# Antibody mutations against an Intrasporangium CdiI immunity protein

The target is a CdiI immunity protein domain-containing protein from Intrasporangium, possibly just one domain of it: MEYVPVVDRPPGPRISREPLDQYPYLRGLSLDWLDRYDESALDEVDEFLRSHREGIDRESAGHDLSVYLCNWVVVNVEAAYWVLDQFGTCYVELGDVQLDPYRHVVQCIADRRPVARRFVLQAWKLEPPGLV

The starting antibody consists of heavy and light variable domains: VH: DVQLQESGPSLVKPSQTLSLTCSVTGDSISNRFWSWIRKFPGNRLEYMGYVTRYGITFYNPSLKSRISITRDTSKNQYYLDLNSVTTEDTATYYCANKNLEYWGQGTLVTVSA VL: DIVLTQSPATLSVTPGNSVSLSCRASQSIENKLHWYQQKSHESPRLLIKFANQLESGIPSRFSGSGSGTDFTLSINSVETEDFGMYFCQQSDERPPTFGGGTKLEIK

Predicted structure:
Amino acid sequence: MEYVPVVDRPPGPRISREPLDQYPYLRGLSLDWLDRYDESALDEVDEFLRSHREGIDRESAGHDLSVYLCNWVVVNVEAAYWVLDQFGTCYVELGDVQLDPYRHVVQCIADRRPVARRFVLQAWKLEPPGLV
Amino acid sequence: DVQLQESGPSLVKPSQTLSLTCSVTGDSISNRFWSWIRKFPGNRLEYMGYVTRYGITFYNPSLKSRISITRDTSKNQYYLDLNSVTTEDTATYYCANKNLEYWGQGTLVTVSA
Amino acid sequence: DIVLTQSPATLSVTPGNSVSLSCRASQSIENKLHWYQQKSHESPRLLIKFANQLESGIPSRFSGSGSGTDFTLSINSVETEDFGMYFCQQSDERPPTFGGGTKLEIK
Repeated sequence: MEYVPVVDRPPGPRISREPLDQYPYLRGLSLDWLDRYDESALDEVDEFLRSHREGIDRESAGHDLSVYLCNWVVVNVEAAYWVLDQFGTCYVELGDVQLDPYRHVVQCIADRRPVARRFVLQAWKLEPPGLV
Repeated sequence: DVQLQESGPSLVKPSQTLSLTCSVTGDSISNRFWSWIRKFPGNRLEYMGYVTRYGITFYNPSLKSRISITRDTSKNQYYLDLNSVTTEDTATYYCANKNLEYWGQGTLVTVSA
Repeated sequence: DIVLTQSPATLSVTPGNSVSLSCRASQSIENKLHWYQQKSHESPRLLIKFANQLESGIPSRFSGSGSGTDFTLSINSVETEDFGMYFCQQSDERPPTFGGGTKLEIK
């Protein structure tokens, strides 16, 4: 008797260049920049990280902020797309490179260090002419 | 086959707004990022800026207060507006995709009184 | 802004000979340097991307090398259709910037 593989993908896109609105924890914080994907929004992200708001659940904020940063890159970096893997991790693919903000964001929240511009600069530096 | 064609006036007076249109065929402008580049007399090229498929823009800081790049997806066109021009804005203007693979033929715009 | 300095400004060559064109960046740009050719009354044409990757449809006599701050475009056995302007362009930081160009002309 052969085993049957577990169905490994939900219906719908796991790979997209469309922003993915999956940051319910951050939406609960009434942040007015969550629907903006311009450079001024990156300043707001860094201010959020630096301000160290009391009562912030670091893992939930880190998870949601990593999705937000993936969306920001997808909107601003032409060759980029986000990927949801089978474990629910959202990351950016750009050519042969994968950029995963989650671990960096969680550490930066803990350390009150800005991360937003550093992460997106990686994606901008990797985007070449002719790779779309 | 993506093709781009610039159109607009060839002569603009100082202090006016330079307005150009790029017409795109062979792809929807909603699928790519689009840019404007200019080449001055003397062969100096300047990347002016681009617009994303979501309408977000990047402008060269040298032009930030004067430049606007917009789109009309229903016409498959995108536009350059450059305000308050001077004779130093005389250049050949090119539309291109953001990563400069596909270029229009270029249009010379002379700014003269 | 990253400044790209191309040299020489003009390079005179007899068809059949080989040439090298230089582009130097004001800071390391890794391999994010691209080369364009522009002939009279034409738009620029991408030749080389990422320092050494030949664009589809470009003759194999063109090649690129370098990384960091120093880059070279080489043309082995120049043909008459190769005369014109050559520009380097960096994509490491915004705004993208171009070198001042090298004019390749018949000797």

Every structure and binding effect described here is computed, not measured. Numbering is sequential along each chain. Residues marked heavy or light belong to the antibody, and all others to the target.

The site combines helices and loops around Arg17–Glu18, Tyr37–Glu39, Val74–Glu78 and the C-terminal stretch from Trp124 to Val132. It mixes charged groups with nonpolar surface. Each design is built on the running best and compared with it, beginning with the starting antibody.

## Design 1: phenylalanine in place of heavy Tyr50

Heavy Tyr50, in CDR-H2, only grazes Asn76 and Trp124, and this mutation removes its hydroxyl. The result is a large predicted loss, with no reliable binding pose. Such faint contacts do not explain the drop, though the hydroxyl may support the antibody's own structure.

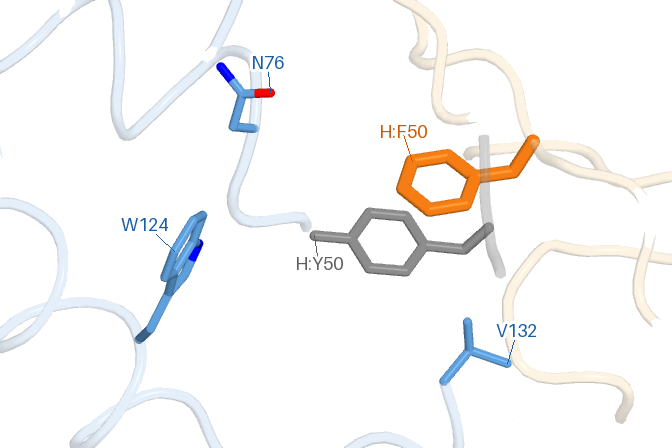
Phenylalanine (orange) in place of heavy Tyr50 (gray), with the target's Asn76, Trp124 and Val132 (blue). Only one of the repeated predictions is pictured each time, with dashes for its possible hydrogen bonds; the text counts only contacts that most of the models share.

## Design 2: leucine in place of heavy Arg53, alanine in place of light Ser91, phenylalanine in place of light Asp92

Heavy Arg53 lies near Arg17, another positive charge. In CDR-L3, light Ser91 has no lasting contact and light Asp92 brushes Lys125.

This design comes out far behind in the prediction and cannot be placed with confidence. Removing an apparent repulsion is evidently not enough when three polar side chains turn nonpolar together.

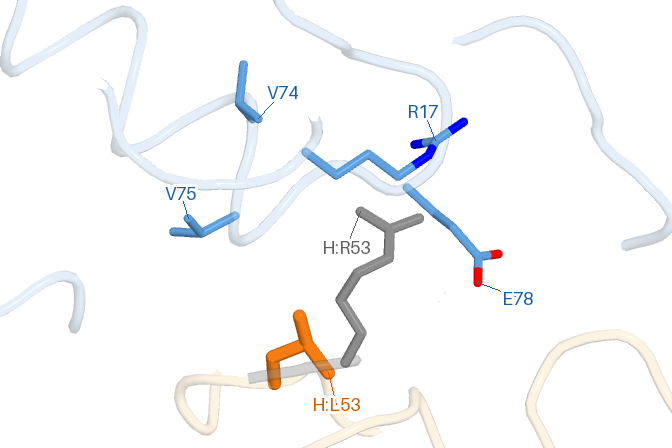
Leucine in place of heavy Arg53, with Arg17, Val74, Val75 and Glu78.

## Design 3: lysine in place of heavy Tyr54, glycine in place of heavy Glu101, tryptophan in place of light His34

Heavy Tyr54 hydrogen-bonds to Glu18 and the Arg17 backbone, and rests against Glu18, Pro19 and Val75. Heavy Glu101 skims Gly130 and Val132, while light His34 makes no consistent contact.

Predicted binding is improved, and this becomes the running best. Heavy Lys54 forms a salt bridge with Glu18 and still covers Val75. Light Trp34 meets Pro129, heavy Gly101 remains peripheral, and heavy Asn99 gains a backbone-to-backbone hydrogen bond with Gly130. Charge pairing and aromatic packing on proline are both plausible benefits, but their shares cannot be separated.

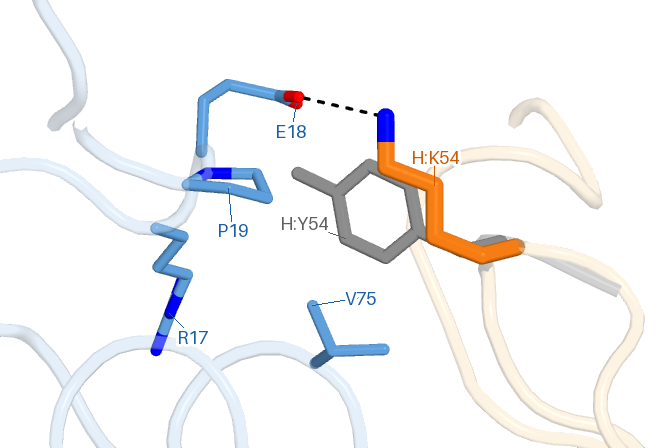
Lysine in place of heavy Tyr54, with Arg17, Glu18, Pro19 and Val75.

## Design 4: alanine in place of light Lys32

In the running best, light Lys32 of CDR-L1 lies against Lys125. With alanine, the modelled interface deteriorates. The contact disappears, suggesting that reach matters here, even when it brings two lysines together.

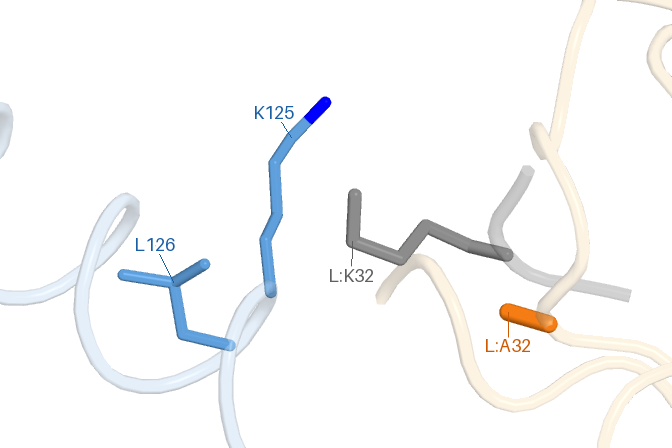
Alanine in place of light Lys32, with Lys125 and Leu126.

## Design 5: tyrosine in place of light Lys49

Light Lys49 is a framework residue in contact with Pro129. Predicted binding is essentially unchanged, so the lysine stays.

Tyrosine touches the same proline. Heavy Asn99 trades its Gly130 hydrogen bond for one to the Pro128 backbone, and heavy Ile56 loses contact with Asp38. A ring apparently offers no net advantage.

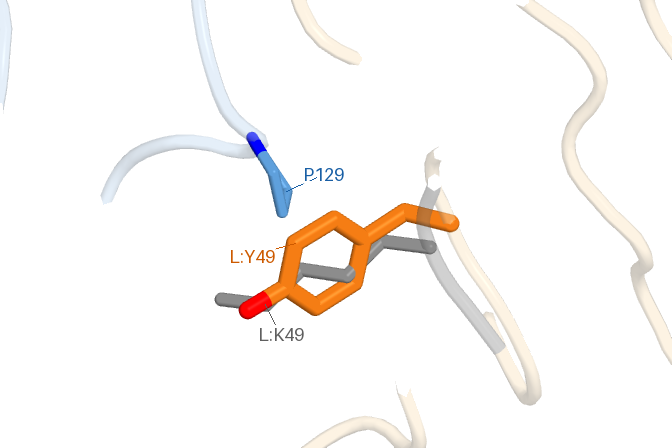
Tyrosine in place of light Lys49, with Pro129.

## Design 6: phenylalanine in place of heavy Asn99, asparagine in place of light Asp92

Heavy Asn99, in CDR-H3, hydrogen-bonds to Glu127 and the Gly130 backbone and packs against Glu127 and Pro129. Light Asp92 now contacts Lys125 through packing and a salt bridge.

The pair brings a predicted loss. Heavy Phe99 spreads across Glu78, Glu127, Pro129 and Leu131 without those hydrogen bonds, and light Asn92 lets go of Lys125. The extra packing probably fails to repay the lost interactions.

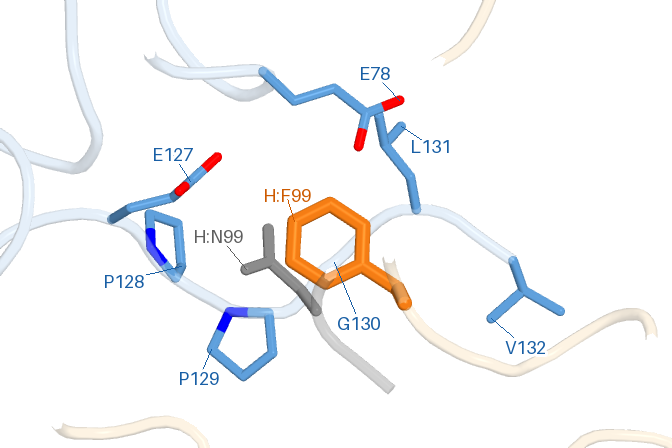
Phenylalanine in place of heavy Asn99, with Glu78 and Glu127 through Val132.

## Design 7: histidine in place of heavy Tyr50, glycine in place of heavy Asn97, arginine in place of light Lys49

Heavy Tyr50 lightly touches Asn76 and Trp124, heavy Asn97 grazes Gly130 and Leu131, and light Lys49 rests on Pro129. The modelled interface deteriorates sharply.

Neither new heavy residue keeps a contact, and light Arg49 scarcely reaches Pro129. The antibody shifts, breaking the salt bridges from heavy Lys98 to Glu127, light Asp92 to Lys125 and light Arg94 to Glu39. Residues with little direct contact may help position those that have more.

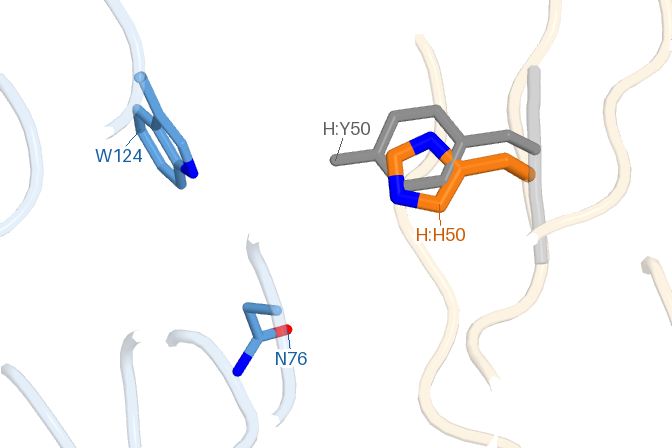
Histidine in place of heavy Tyr50, with Asn76 and Trp124.

## Design 8: tyrosine in place of heavy Phe33, proline in place of light Lys32, lysine in place of light Arg94

Heavy Phe33, in CDR-H1, covers Asn76, Val77 and Glu78, with a backbone hydrogen bond to Glu78. Light Lys32 touches Lys125, and light Arg94 pairs with Glu39 while lying against Trp124.

A large predicted loss follows, and no dependable pose emerges. The added hydroxyl could crowd a snug fit, proline could distort its loop, or lysine could be a poor substitute for arginine's flat charged group.

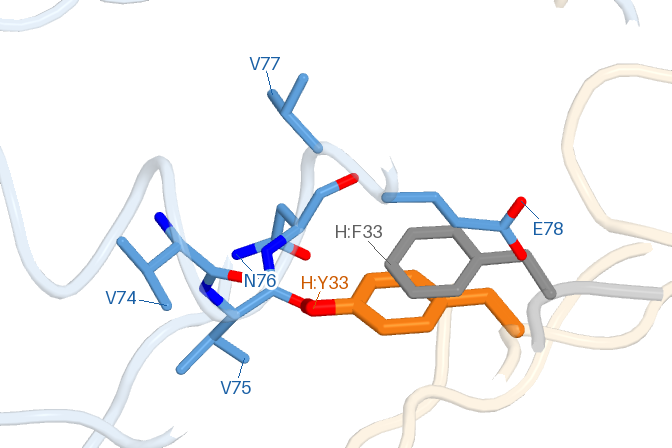
Tyrosine in place of heavy Phe33, with Val74 through Glu78.

## Design 9: glutamate in place of heavy Lys98, alanine in place of heavy Asn99

Heavy Lys98 forms a salt bridge with Glu127, and heavy Asn99 engages Glu127, Pro129 and Gly130. Predicted binding is greatly reduced, leaving the pose uncertain. Glutamate would probably repel Glu127, while alanine has no side-chain hydrogen bond to offer.

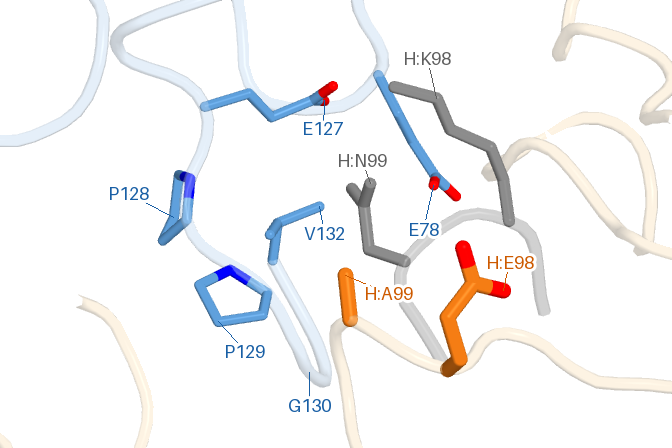
Glutamate and alanine in place of heavy Lys98 and Asn99, overlaid on the earlier pose, with Glu78, Glu127 through Gly130 and Val132.

## Design 10: alanine in place of light Phe50, tyrosine in place of light Asp92

Light Phe50, in CDR-L2, sits against Pro128 and Pro129, and light Asp92 holds Lys125 with a salt bridge. The design comes out ahead in the prediction and becomes the running best.

Light Ala50 retains Pro129, while light Tyr92 packs against Lys125 and hydrogen-bonds to it. Heavy Lys98 reaches Glu78, although heavy Asn99 loses its Pro129 contact and Gly130 bond. Tyrosine may suit both the hydrocarbon stem and charged tip of Lys125, and alanine may give the prolines room. Neither mutation is tested alone.

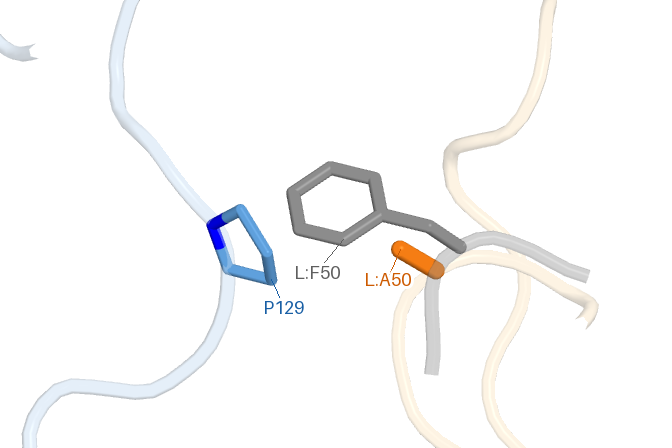
Alanine in place of light Phe50, with Pro129 and the old antibody overlaid on the new pose.

## Design 11: arginine in place of light Lys32

Light Lys32 now packs against Lys125 and hydrogen-bonds to its backbone. This single mutation yields a predicted gain and is carried forward.

Light Arg32 bonds to the backbones of both Lys125 and Glu127 and rests on Pro129. Its several hydrogen-bond donors likely let it span backbone carbonyls better than lysine can. Elsewhere, heavy Lys98 adds a salt bridge with Glu78, light Asn31 meets Pro129, and light Trp34 exchanges packing on Pro129 for a hydrogen bond to its backbone.

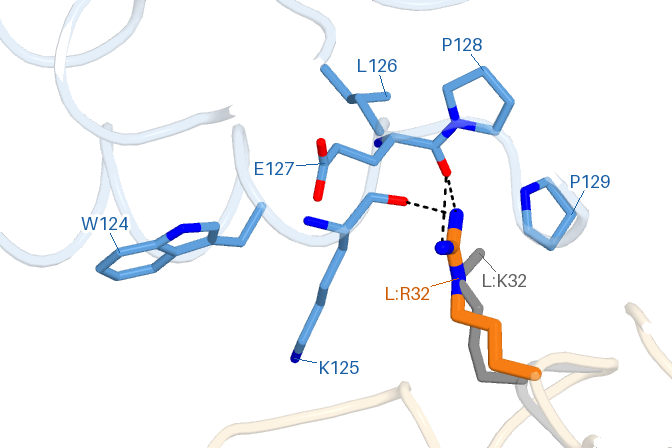
Arginine in place of light Lys32, with Trp124 through Pro129.

## Design 12: asparagine in place of heavy Arg53, leucine in place of light Arg94

Heavy Arg53 now lies against Arg17 and Glu78 and hydrogen-bonds to the Glu78 backbone. Light Arg94 still engages Glu39 and Trp124.

Without these arginines, the design falls far behind in the prediction and has no convincing pose. Leucine cannot form a salt bridge, and asparagine may be too short to maintain the Glu78 contacts.

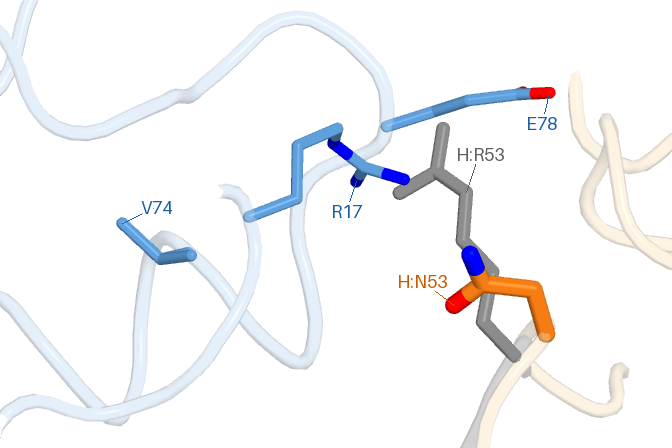
Asparagine in place of heavy Arg53, with Arg17, Val74 and Glu78.

## Design 13: asparagine in place of light Ser91, leucine in place of light Tyr92

Light Ser91 skims Pro129, and light Tyr92 holds Lys125 by packing and a hydrogen bond. Predicted binding is reduced.

Light Asn91 makes no lasting contact and light Leu92 only brushes Lys125. Light Trp34 regains packing on Pro129, but heavy Lys98 loses Glu78 and heavy Asn99 loses Val132. The looser hold on Lys125 is a plausible contributor.

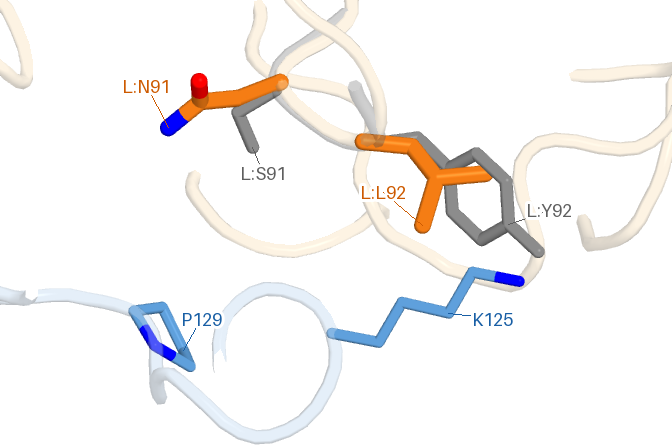
Leucine and asparagine in place of light Tyr92 and Ser91, with Lys125 and Pro129.

## Design 14: tyrosine in place of heavy Phe33, phenylalanine in place of heavy Arg53, serine in place of light Arg94

Heavy Phe33 covers Asn76 through Glu78, heavy Arg53 contacts Arg17 and Glu78, and light Arg94 binds Glu39 and Trp124. The predicted loss is large, with no trustworthy pose. Disturbing both sides of the interface probably removes too much support, though no one mutation can be blamed.

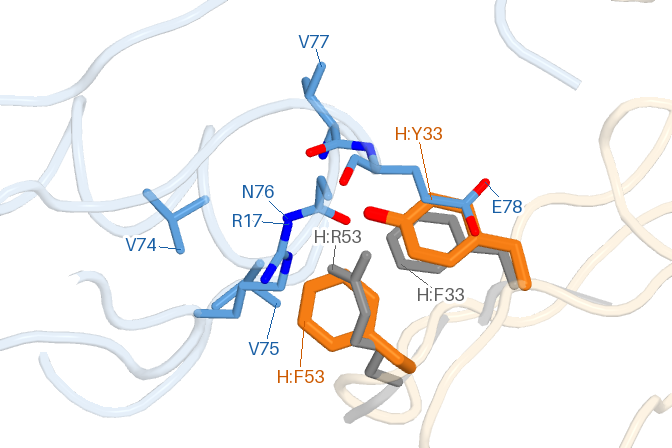
Tyrosine and phenylalanine in place of heavy Phe33 and Arg53, overlaid on the earlier pose, with Arg17 and Val74 through Glu78.

## Design 15: tryptophan in place of heavy Arg53, leucine in place of light Arg32, phenylalanine in place of light Tyr92

All three original side chains make hydrogen bonds: heavy Arg53 to the Glu78 backbone, light Arg32 to the Lys125 and Glu127 backbones, and light Tyr92 to Lys125.

Predicted binding is much reduced, and the pose is unresolved. Hydrophobic bulk seems unable to stand in for these polar links.

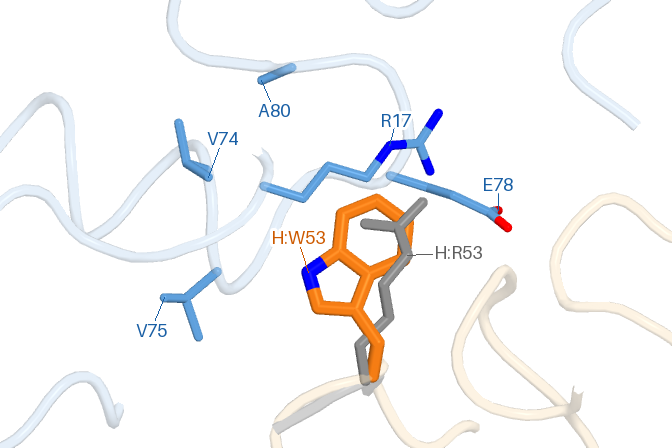
Tryptophan in place of heavy Arg53, with Arg17, Val74, Val75, Glu78 and Ala80.

## Design 16: histidine in place of light Arg32, phenylalanine in place of light Ala50

Light Arg32 spans the Lys125 and Glu127 backbones, and both it and light Ala50 touch Pro129. The modelled interface deteriorates markedly.

Light His32 contacts only Lys125, keeping that backbone bond, while light Phe50 covers Pro128 and Pro129 again. Heavy Arg32 gains a bond to the Val132 backbone, and heavy Asn99 packs against Glu127 and Pro129 but loses its bond to the Leu131 backbone. Heavy Lys98 also releases Glu78. The added packing apparently cannot offset the rearranged polar network.

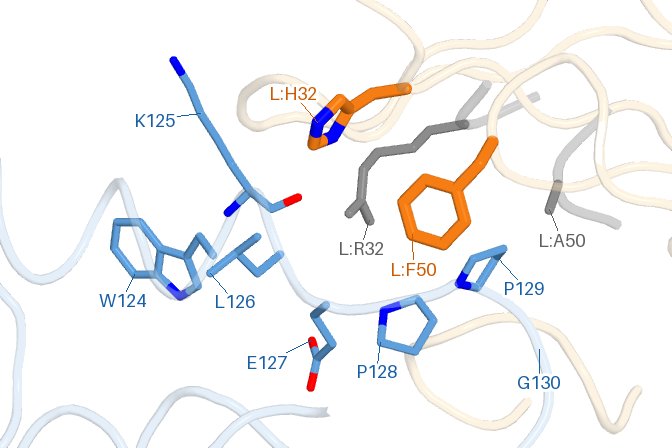
Histidine and phenylalanine in place of light Arg32 and Ala50, with Trp124 through Gly130.

## The overall best design

Design 11 is the overall best, with a confidently modelled interface and a large predicted gain over the start. It carries heavy Lys54 and Gly101, and light Arg32, Trp34, Ala50 and Tyr92.

Its sequences are: VH: DVQLQESGPSLVKPSQTLSLTCSVTGDSISNRFWSWIRKFPGNRLEYMGYVTRKGITFYNPSLKSRISITRDTSKNQYYLDLNSVTTEDTATYYCANKNLGYWGQGTLVTVSA VL: DIVLTQSPATLSVTPGNSVSLSCRASQSIENRLWWYQQKSHESPRLLIKAANQLESGIPSRFSGSGSGTDFTLSINSVETEDFGMYFCQQSYERPPTFGGGTKLEIK

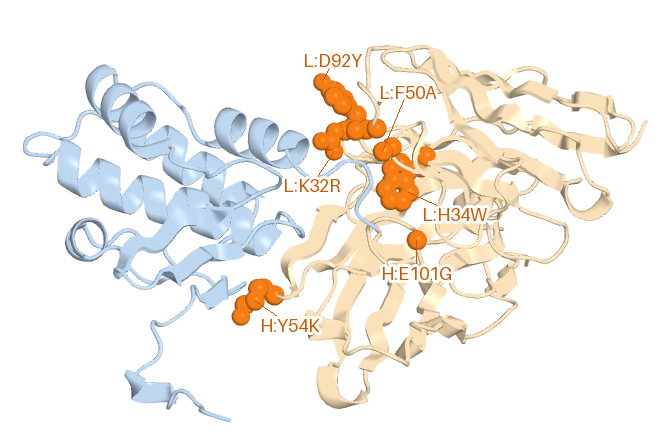
The final complex, with the target pale blue, the antibody pale orange and the mutated side chains as orange spheres.

## What this target wants from a binder

The predictions favor positive side chains facing the target's glutamates: heavy Lys54 at Glu18, heavy Lys98 at Glu78 and Glu127, and light Arg94 at Glu39.

They also favor hydrogen bonds to the C-terminal backbone, from light Arg32, light Trp34 and heavy Asn99. Arginine at light 32 is the only gain traced to a single mutation. Nearby, the best model pairs a small light Ala50 beside Pro129 with light Tyr92, whose ring and hydroxyl suit Lys125.

Heavy Tyr50 appears worth keeping despite its faint contacts, as does heavy Phe33 over Asn76 through Glu78. So does heavy Arg53, despite the neighboring Arg17. Every design replacing heavy Phe33, heavy Arg53 or light Arg94 falls far behind in the prediction, though always with other mutations present.

The predictions argue against shortening light 32, placing an acid at heavy 98, and trading hydrogen bonds or salt bridges for hydrophobic bulk alone.